The target is an SDR family oxidoreductase from Escherichia coli: AHDVPLGCAPDEYDDLISGTCSHLPKLNKVLDFGRADWDPMIDVNLTAAFELSYEAAKIMIPQKSGKIINICSLFSYLGGQWSPAYSATKHALAGFTKAYCDELGQYNIQVNGIAPGYYATDITLATRSNPETNQRVLDHIPANRWGDTQDLMGAAVFLASPASNYVNGHLLVVDGGYLVR

The starting design is a 69-residue minibinder: MTVIFVLGEEDSEEAARRLARAARRRTGPAAVQVYLRLPSGRYAVYMIQVDPEIARAFAEATGGEIDDD

Backbone model:
């Protein structure tokens, strides 16, 4: 079966292509998930975000203004089977968001994140096209639909605007209610 | 898998492009810079970790332009 795993449906990826894309979670069972799967995920999802944030801080601190918006995941909150590196990086980004908020707040810099749920993308097409797996995902989403890019952009614009100047250290969950069910 | 940075606001398009280019010199191809004119007449400058779909969607949602000089 090629269904989304029970209790651990990873955000925005398709198991047909997950093994070759450096930005997508690699899926393997525990004893097959080794350093070759782990290390690239840490580098791409966590270290890269840190490096860019460090360079951005060099600009933002002297001018006493700026915002950082980390794209996290439902797996900043959940475990998820078959991709422990992905879950680890997304939990780490949540922690990083808080740490940078705590230190950079004094410079009028806000550091927040967005936690997307399940979105209709090319990567999820196989899952969405299979009636059984599609319904399994939708059963867990109170909104009873997959998200789309526009659902995410509202959060991004809000967190990037002056309207969010007192929002700091927060992950804004955009998941159609997935996490409450 | 991306990060969006709001780098700041500038009083002119020229100043905004200078800030965007300064950011590009620090990050190289790892990030895309976007600027847009706000209703106030000031210019906002953003930096987006490379994810072409997110960068395009953000530019469209804000009415901004990707600085790819």
């Amino acid at each position: 079966a090629h269904d989304v795993p029970l209790g651990c449906a990873p955000d925005e990826y398709d198991d047909l292509i997950s093994g070759t894309c450096s930005h997508l979670p690699k899926l393997n069972k525990v004893l097959d998930f080794g350093r070759a799967d782990w290390d690239p995920m840490i580098d791409v999802n966590l270290t890269a975000a840190f490096e860019l944030s460090y360079e951005a801080a060099k600009i933002m601190i002297p001018q006493k203004s700026g915002k950082i918006i980390n794209i996290c995941s439902l797996f900043s909150y959940l475990g998820g089977q078959w991709s422990p590196a992905y879950s680890a990086t997304k939990h780490a980004l949540a922690g990083f968001t808080k740490a940078y908020c705590d230190e950079l707040g004094q410079y009028n810099i806000q550091v927040n994140g967005i936690a997307p749920g399940y979105y209709a993308t090319d990567i999820t097409l196989a899952t969405r096209s299979n009636p059984e797996t599609n319904q399994r995902v939708l059963d867990h989403i109170p909104a009873n639909r997959w998200g789309d890019t526009q659902d995410l952009m509202g959060a991004a614009v809000f967190l990037a605007s002056p309207a969010s100047n007192y929002v700091n250290g927060h992950l804004l969950v955009v998941d159609g209610g997935y996490l409450v069910r | 898998m991306t990060v969006i940075f709001v780098l700041g606001e500038e009083d002119s398009e020229e100043a905004a492009r200078r800030l965007a280019r300064a950011a590009r010199r620090r990050t190289g191809p790892a990030a895309v810079q976007v600027y847009l004119r706000l209703p106030s007449g000031r210019y906002a400058v953003y930096m987006i970790q490379v994810d072409p779909e997110i960068a395009r969607a953000f530019a469209e949602a804000t009415g901004g332009e990707i600085d790819d000089d």

The binder's first strand pairs with the target strand running from Lys67 to Ile71. On one side, the binder covers the target helix bearing Leu52, Ala56 and Ile59; on the other, its second helix meets target Met153, Ala156 and Ala160. All structures here are modelled, so every effect on binding is a prediction rather than a measurement. Substitutions are in the binder, and each mutant is compared with the working design, the best so far.

## Mutant 1: V3T, V6E, F58M

Binder Val3 touches target Ala49, Val6 lies against target Lys67 and Ala160, and Phe58 covers target Ala156 and Ala160. The modelled interface deteriorates, and no reliable pose emerges. Placing a charge beside Ala160 may be costly, but the three effects cannot be separated.

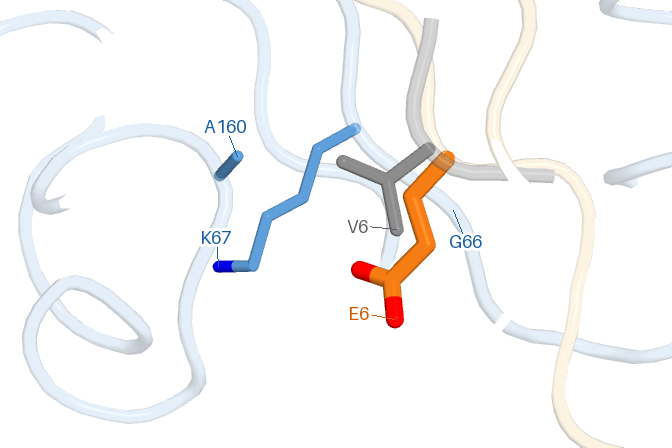
V6E, overlaid on the earlier pose near target Lys67 and Ala160, with the old side chain gray, the new one orange and target residues blue. Dashes in these pictures mark polar contacts in a single prediction; only those that persist from model to model count as bonds in the text.

## Mutant 2: A22E, Q33L, V34M

Ala22, in the binder's first helix, and Gln33 and Val34, in its second strand, have no consistent target contact. This mutant comes out ahead in the prediction, and all three substitutions are kept. The new residues also stay off the target, but binder Val3 trades target Ala49 for Asn70, and binder Thr27 reaches target Glu55. The benefit may arise through the binder's own packing.

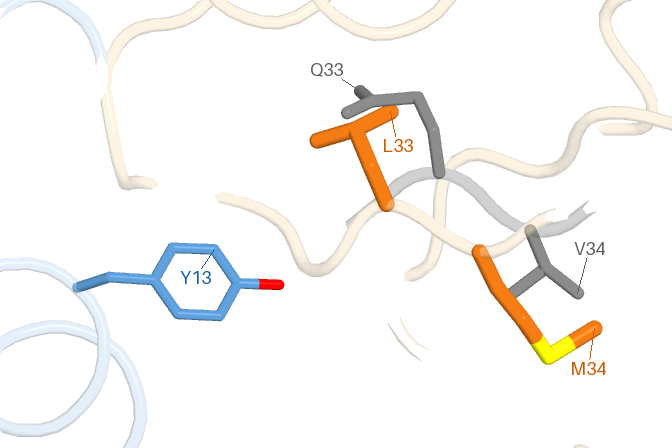
Q33L and V34M, with target Tyr13.

## Mutant 3: L19I, E22A, M34V

Binder Leu19, in the first helix, grazes target Ile59, while Glu22 and Met34 lie off the interface. The mutant falls far behind in the prediction and cannot be placed reliably. Beta-branched isoleucine might strain the helix, or the two reversions might undo the previous gain.

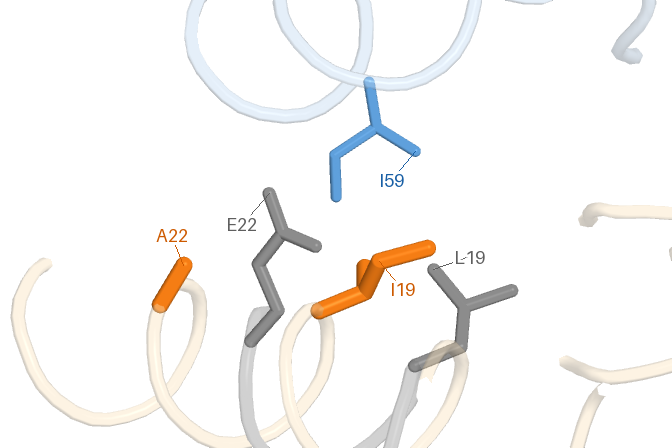
L19I and E22A, overlaid on the earlier pose, with target Ile59.

## Mutant 4: E60D

From the binder's second helix, Glu60 just brushes target Gln150. The prediction is essentially unchanged, and Glu60 stays. The shorter aspartate has no regular partner, and binder Val3 loses target Asn70, suggesting that neither contact matters much.

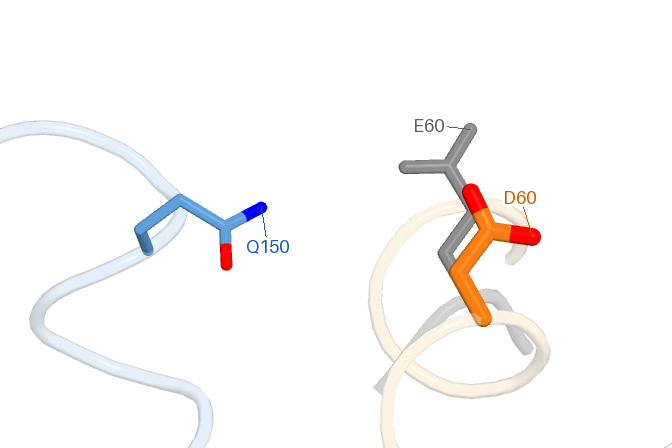
E60D, with target Gln150.

## Mutant 5: I4L, V6I, R26H

Binder Ile4 and Val6 pair through their backbones with target Ile69 and Lys67, and binder Arg26 lies across target Glu55, Lys58 and Ile59. The modelled interface deteriorates sharply, leaving no dependable pose. Reshaping two strand side chains could disturb the pairing, and histidine lacks arginine's reach, but no single cause is isolated.

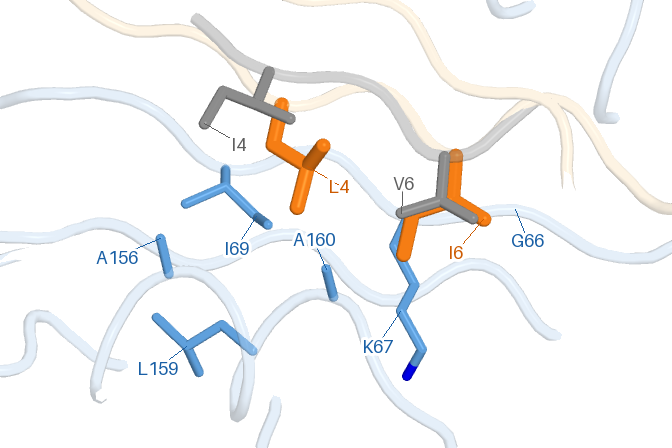
V6I and I4L, overlaid on the earlier pose near target Lys67, Ile69 and Ala160.

## Mutant 6: D67K

Asp67 sits in the binder's acidic tail, without a regular target partner. The modelled interface improves, and D67K joins the working design. The lysine finds no partner either, while binder Thr27 and Phe58 lose target Glu55 and Met153, respectively. These contacts do not explain the gain; a more favorable overall charge is one possibility.

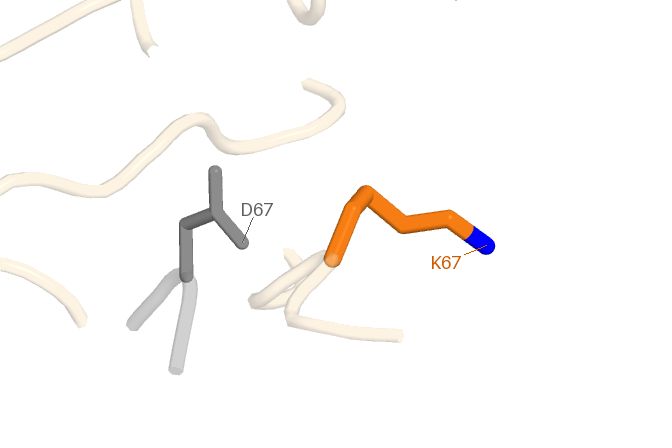
D67K, with the old binder overlaid on the new pose.

## Mutant 7: L7V

Leu7, in the binder's first strand, hydrogen-bonds through its backbone to target Gln63. Valine comes out far behind in the prediction, with no trustworthy pose. Since valine could make the same backbone bond, leucine's length or shape probably matters, perhaps in seating the strand near target Ile59.

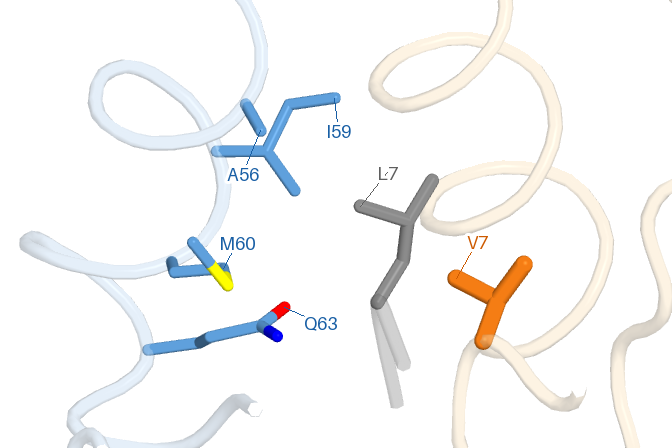
L7V, overlaid on the earlier pose near target Ile59, Met60 and Gln63.

## Mutant 8: T2W

Binder Thr2 rests against target Ile71 and pairs with its backbone. The modelled interface deteriorates. Tryptophan keeps both interactions and adds target Leu16, but the binder shifts. Accommodating the large ring may cost more than the added contact returns.

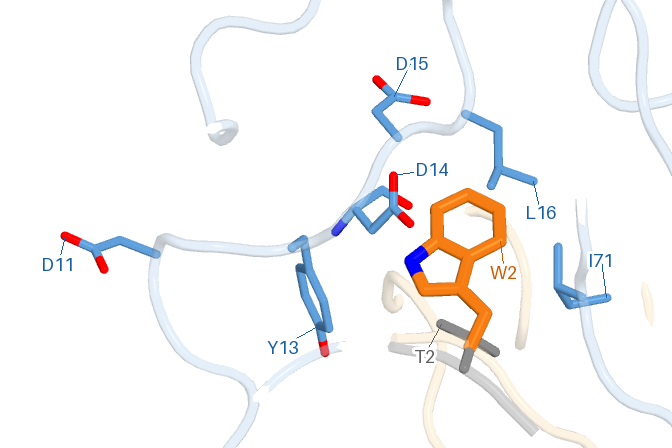
T2W, with target Tyr13, Leu16 and Ile71.

## Mutant 9: T2V, F5L, V50I

Binder Thr2 pairs with target Ile71, Phe5 nestles among target Leu52, Ser53, Ala56 and Ile68, and binder Val50 occupies a loop off the interface. The prediction puts this mutant far behind, without a reliable pose. Leucine may underfill the space the phenyl ring occupies, though the other substitutions could contribute.

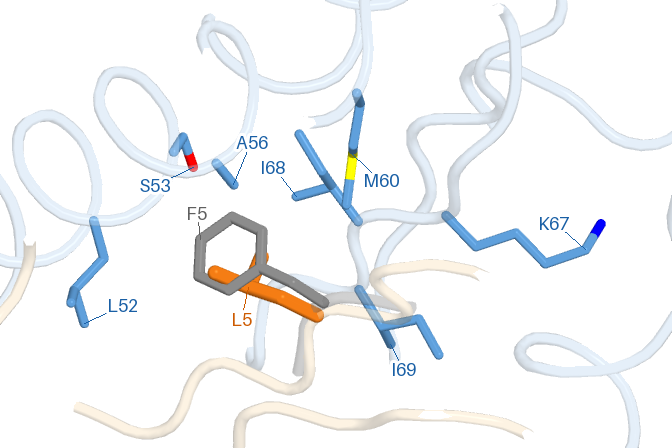
F5L, with target Leu52, Ala56 and Ile68.

## Mutant 10: G64A

Gly64 lies in the loop after the binder's second helix and makes no lasting target contact. The modelled interface improves greatly, and G64A is carried forward. Alanine also stays clear of the target, but the pose shifts: binder Met1 gains target Ala49 and Leu52, and binder Glu53 hydrogen-bonds to target Thr149. Some packing against target Glu55 and Ala56 is lost. Alanine restricts the backbone more than glycine does and may settle the binder into a better fit.

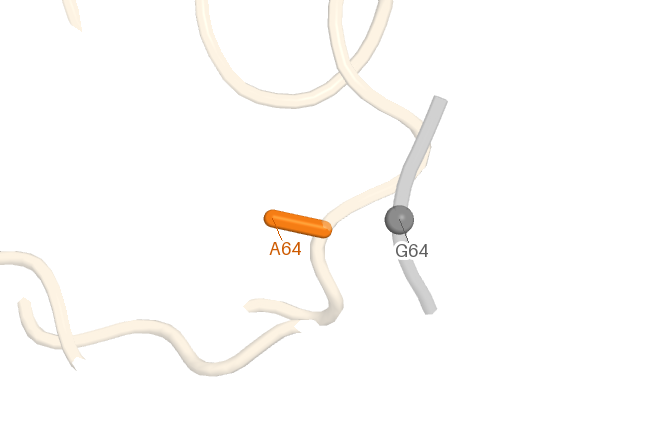
G64A, with no target residue close enough to draw.

## Mutant 11: V50E

The binder's loop residue Val50 has no regular target partner. Glutamate comes out far behind in the prediction. It finds no partner either, although binder Ile54 and Thr62 gain target Met153 and Val157. The contacts leave the loss unexplained; a charge here may disturb the binder's own packing.

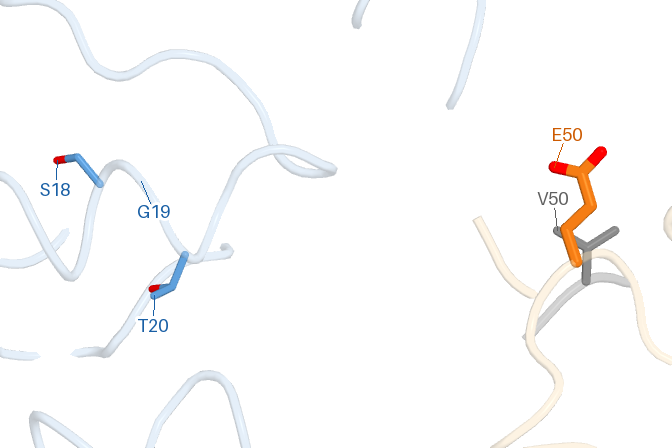
V50E, with target Ser18, Gly19 and Thr20.

## Mutant 12: F5W

Binder Phe5 now touches target Met60 as well as Leu52, Ser53, Ala56 and Ile68. With tryptophan, the modelled interface deteriorates severely and no convincing pose remains. The indole is probably too bulky for this mostly nonpolar pocket between helix and strand.

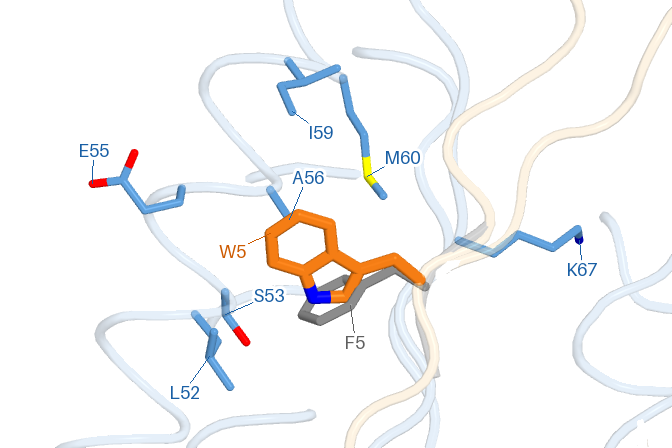
F5W, with target Leu52, Ala56 and Met60.

## Mutant 13: I4L, L19I, Q49N

Binder Ile4 pairs with target Ile69, Leu19 skims target Ile59, and Gln49, on the binder's third strand, leans on target Leu52. This combination lands far behind in the prediction, its placement uncertain. Asparagine may be too short to reach Leu52. I4L and L19I each recur from an earlier large setback, but neither is tested alone.

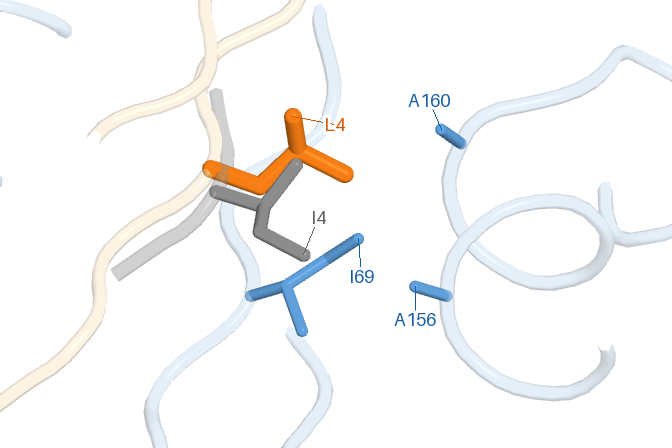
I4L, with target Ile69, Ala156 and Ala160.

## Mutant 14: F58Y

Phe58, on the binder's second helix, covers target Ala156, Val157 and Ala160. The modelled interface deteriorates markedly. Tyrosine retains those contacts and adds target Met153, so the likely cost is its hydroxyl, which these nonpolar side chains cannot satisfy with a good hydrogen bond.

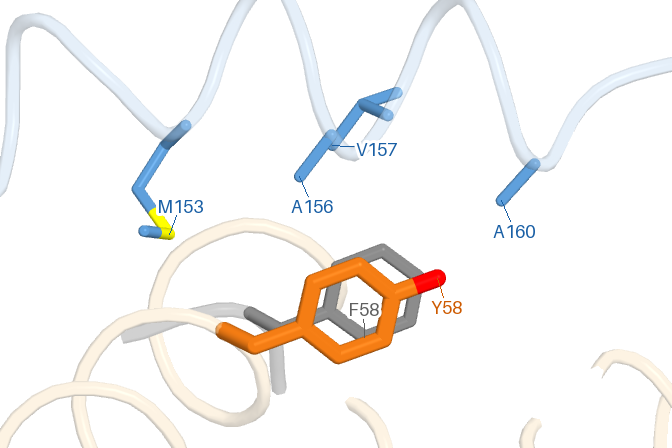
F58Y, with target Met153, Ala156, Val157 and Ala160.

## Mutant 15: M1T

At the binder's N-terminus, Met1 lies along target Asn45, Ala49 and Leu52. Threonine comes out behind in the prediction. It hydrogen-bonds to target Val44, Asn45 and Lys90 and touches Leu93, but no longer reaches Leu52. Those polar bonds must compete with water and may not repay the lost hydrophobic packing.

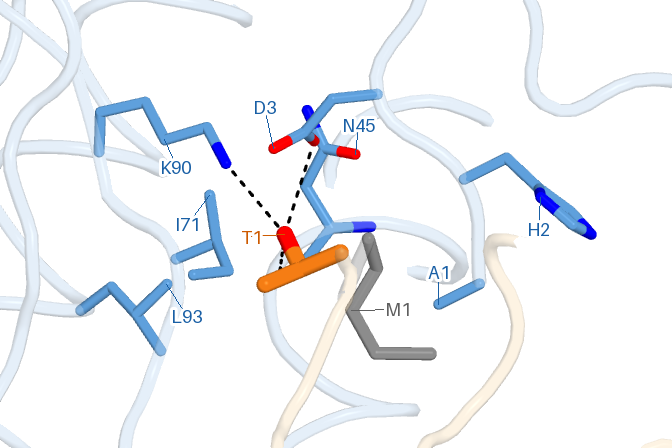
M1T, with target Asn45, Lys90 and Leu93.

## Mutant 16: L33Q, M34V, A64G

Binder Leu33, Met34 and Ala64, all off the interface, return to their starting identities. The modelled interface deteriorates steeply. Despite gains elsewhere, binder Met1 loses target Ala49 and Leu52, and binder Phe5 loses target Met60. The Met1 contacts arrived with G64A, which suggests that its reversal accounts for part of the loss.

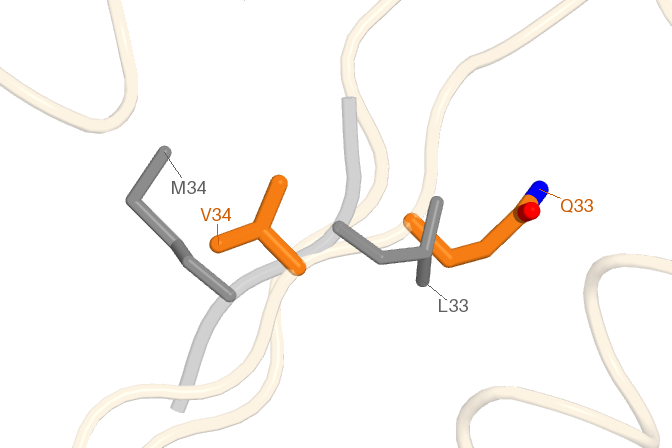
L33Q and M34V, with no target residue close enough to draw.

## Mutant 17: V6W

Binder Val6 pairs with target Lys67 and touches target Ala160. The mutant comes out about level in the prediction, so valine stays. Tryptophan preserves these contacts and adds target Gly66, with further contacts appearing elsewhere. The position seems to have room for bulk without rewarding it.

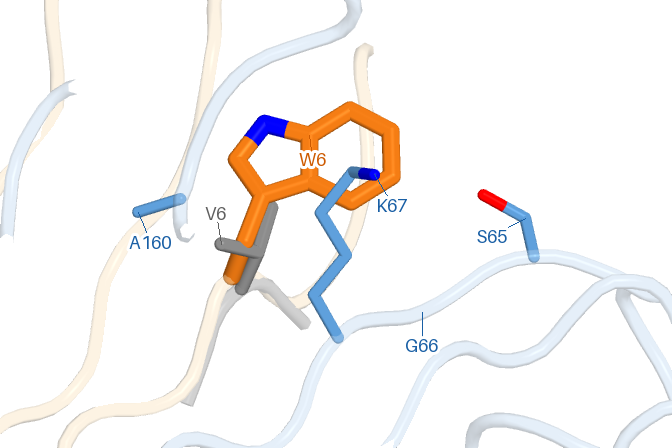
V6W, with target Gly66, Lys67 and Ala160.

## The resulting design

The best design carries A22E, Q33L, V34M, G64A and D67K: MTVIFVLGEEDSEEAARRLAREARRRTGPAAVLMYLRLPSGRYAVYMIQVDPEIARAFAEATGAEIKDD

It comes out far ahead of the start in the prediction, with a confidently modelled interface. None of its substituted residues consistently touches the target, so their benefit is presumably indirect.

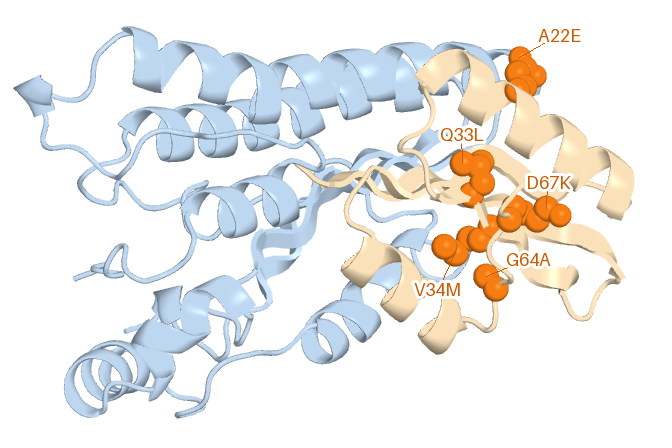
The whole final complex, with the target pale blue, the binder pale orange and side chains that differ from the start as orange spheres.

## What this target wants

The predictions favor a binder strand whose positions 2, 4 and 6 pair with target Ile71, Ile69 and Lys67. Along it, they prefer threonine to tryptophan at 2 and leucine to valine at 7, while 6 accepts valine or tryptophan. Isoleucine is the cautious choice at 4.

Two binder phenylalanines appear to anchor the interface: Phe5 in the pocket around target Ala56 and Ile68, and Phe58 on target Ala156, Val157 and Ala160. A long nonpolar side chain at binder position 1 reaches target Leu52, and binder Ala57 and Ala61 fit against target Met153. Binder Arg26 adds a salt bridge to target Glu55 and binder Glu53 a hydrogen bond to target Thr149, though neither is tested alone.

The predictions disfavor a larger ring at binder position 5, a hydroxyl on the ring at 58 and a negative charge at 50. They favor keeping the supporting substitutions, especially G64A, and show that extra contacts alone do not make a better modelled interface.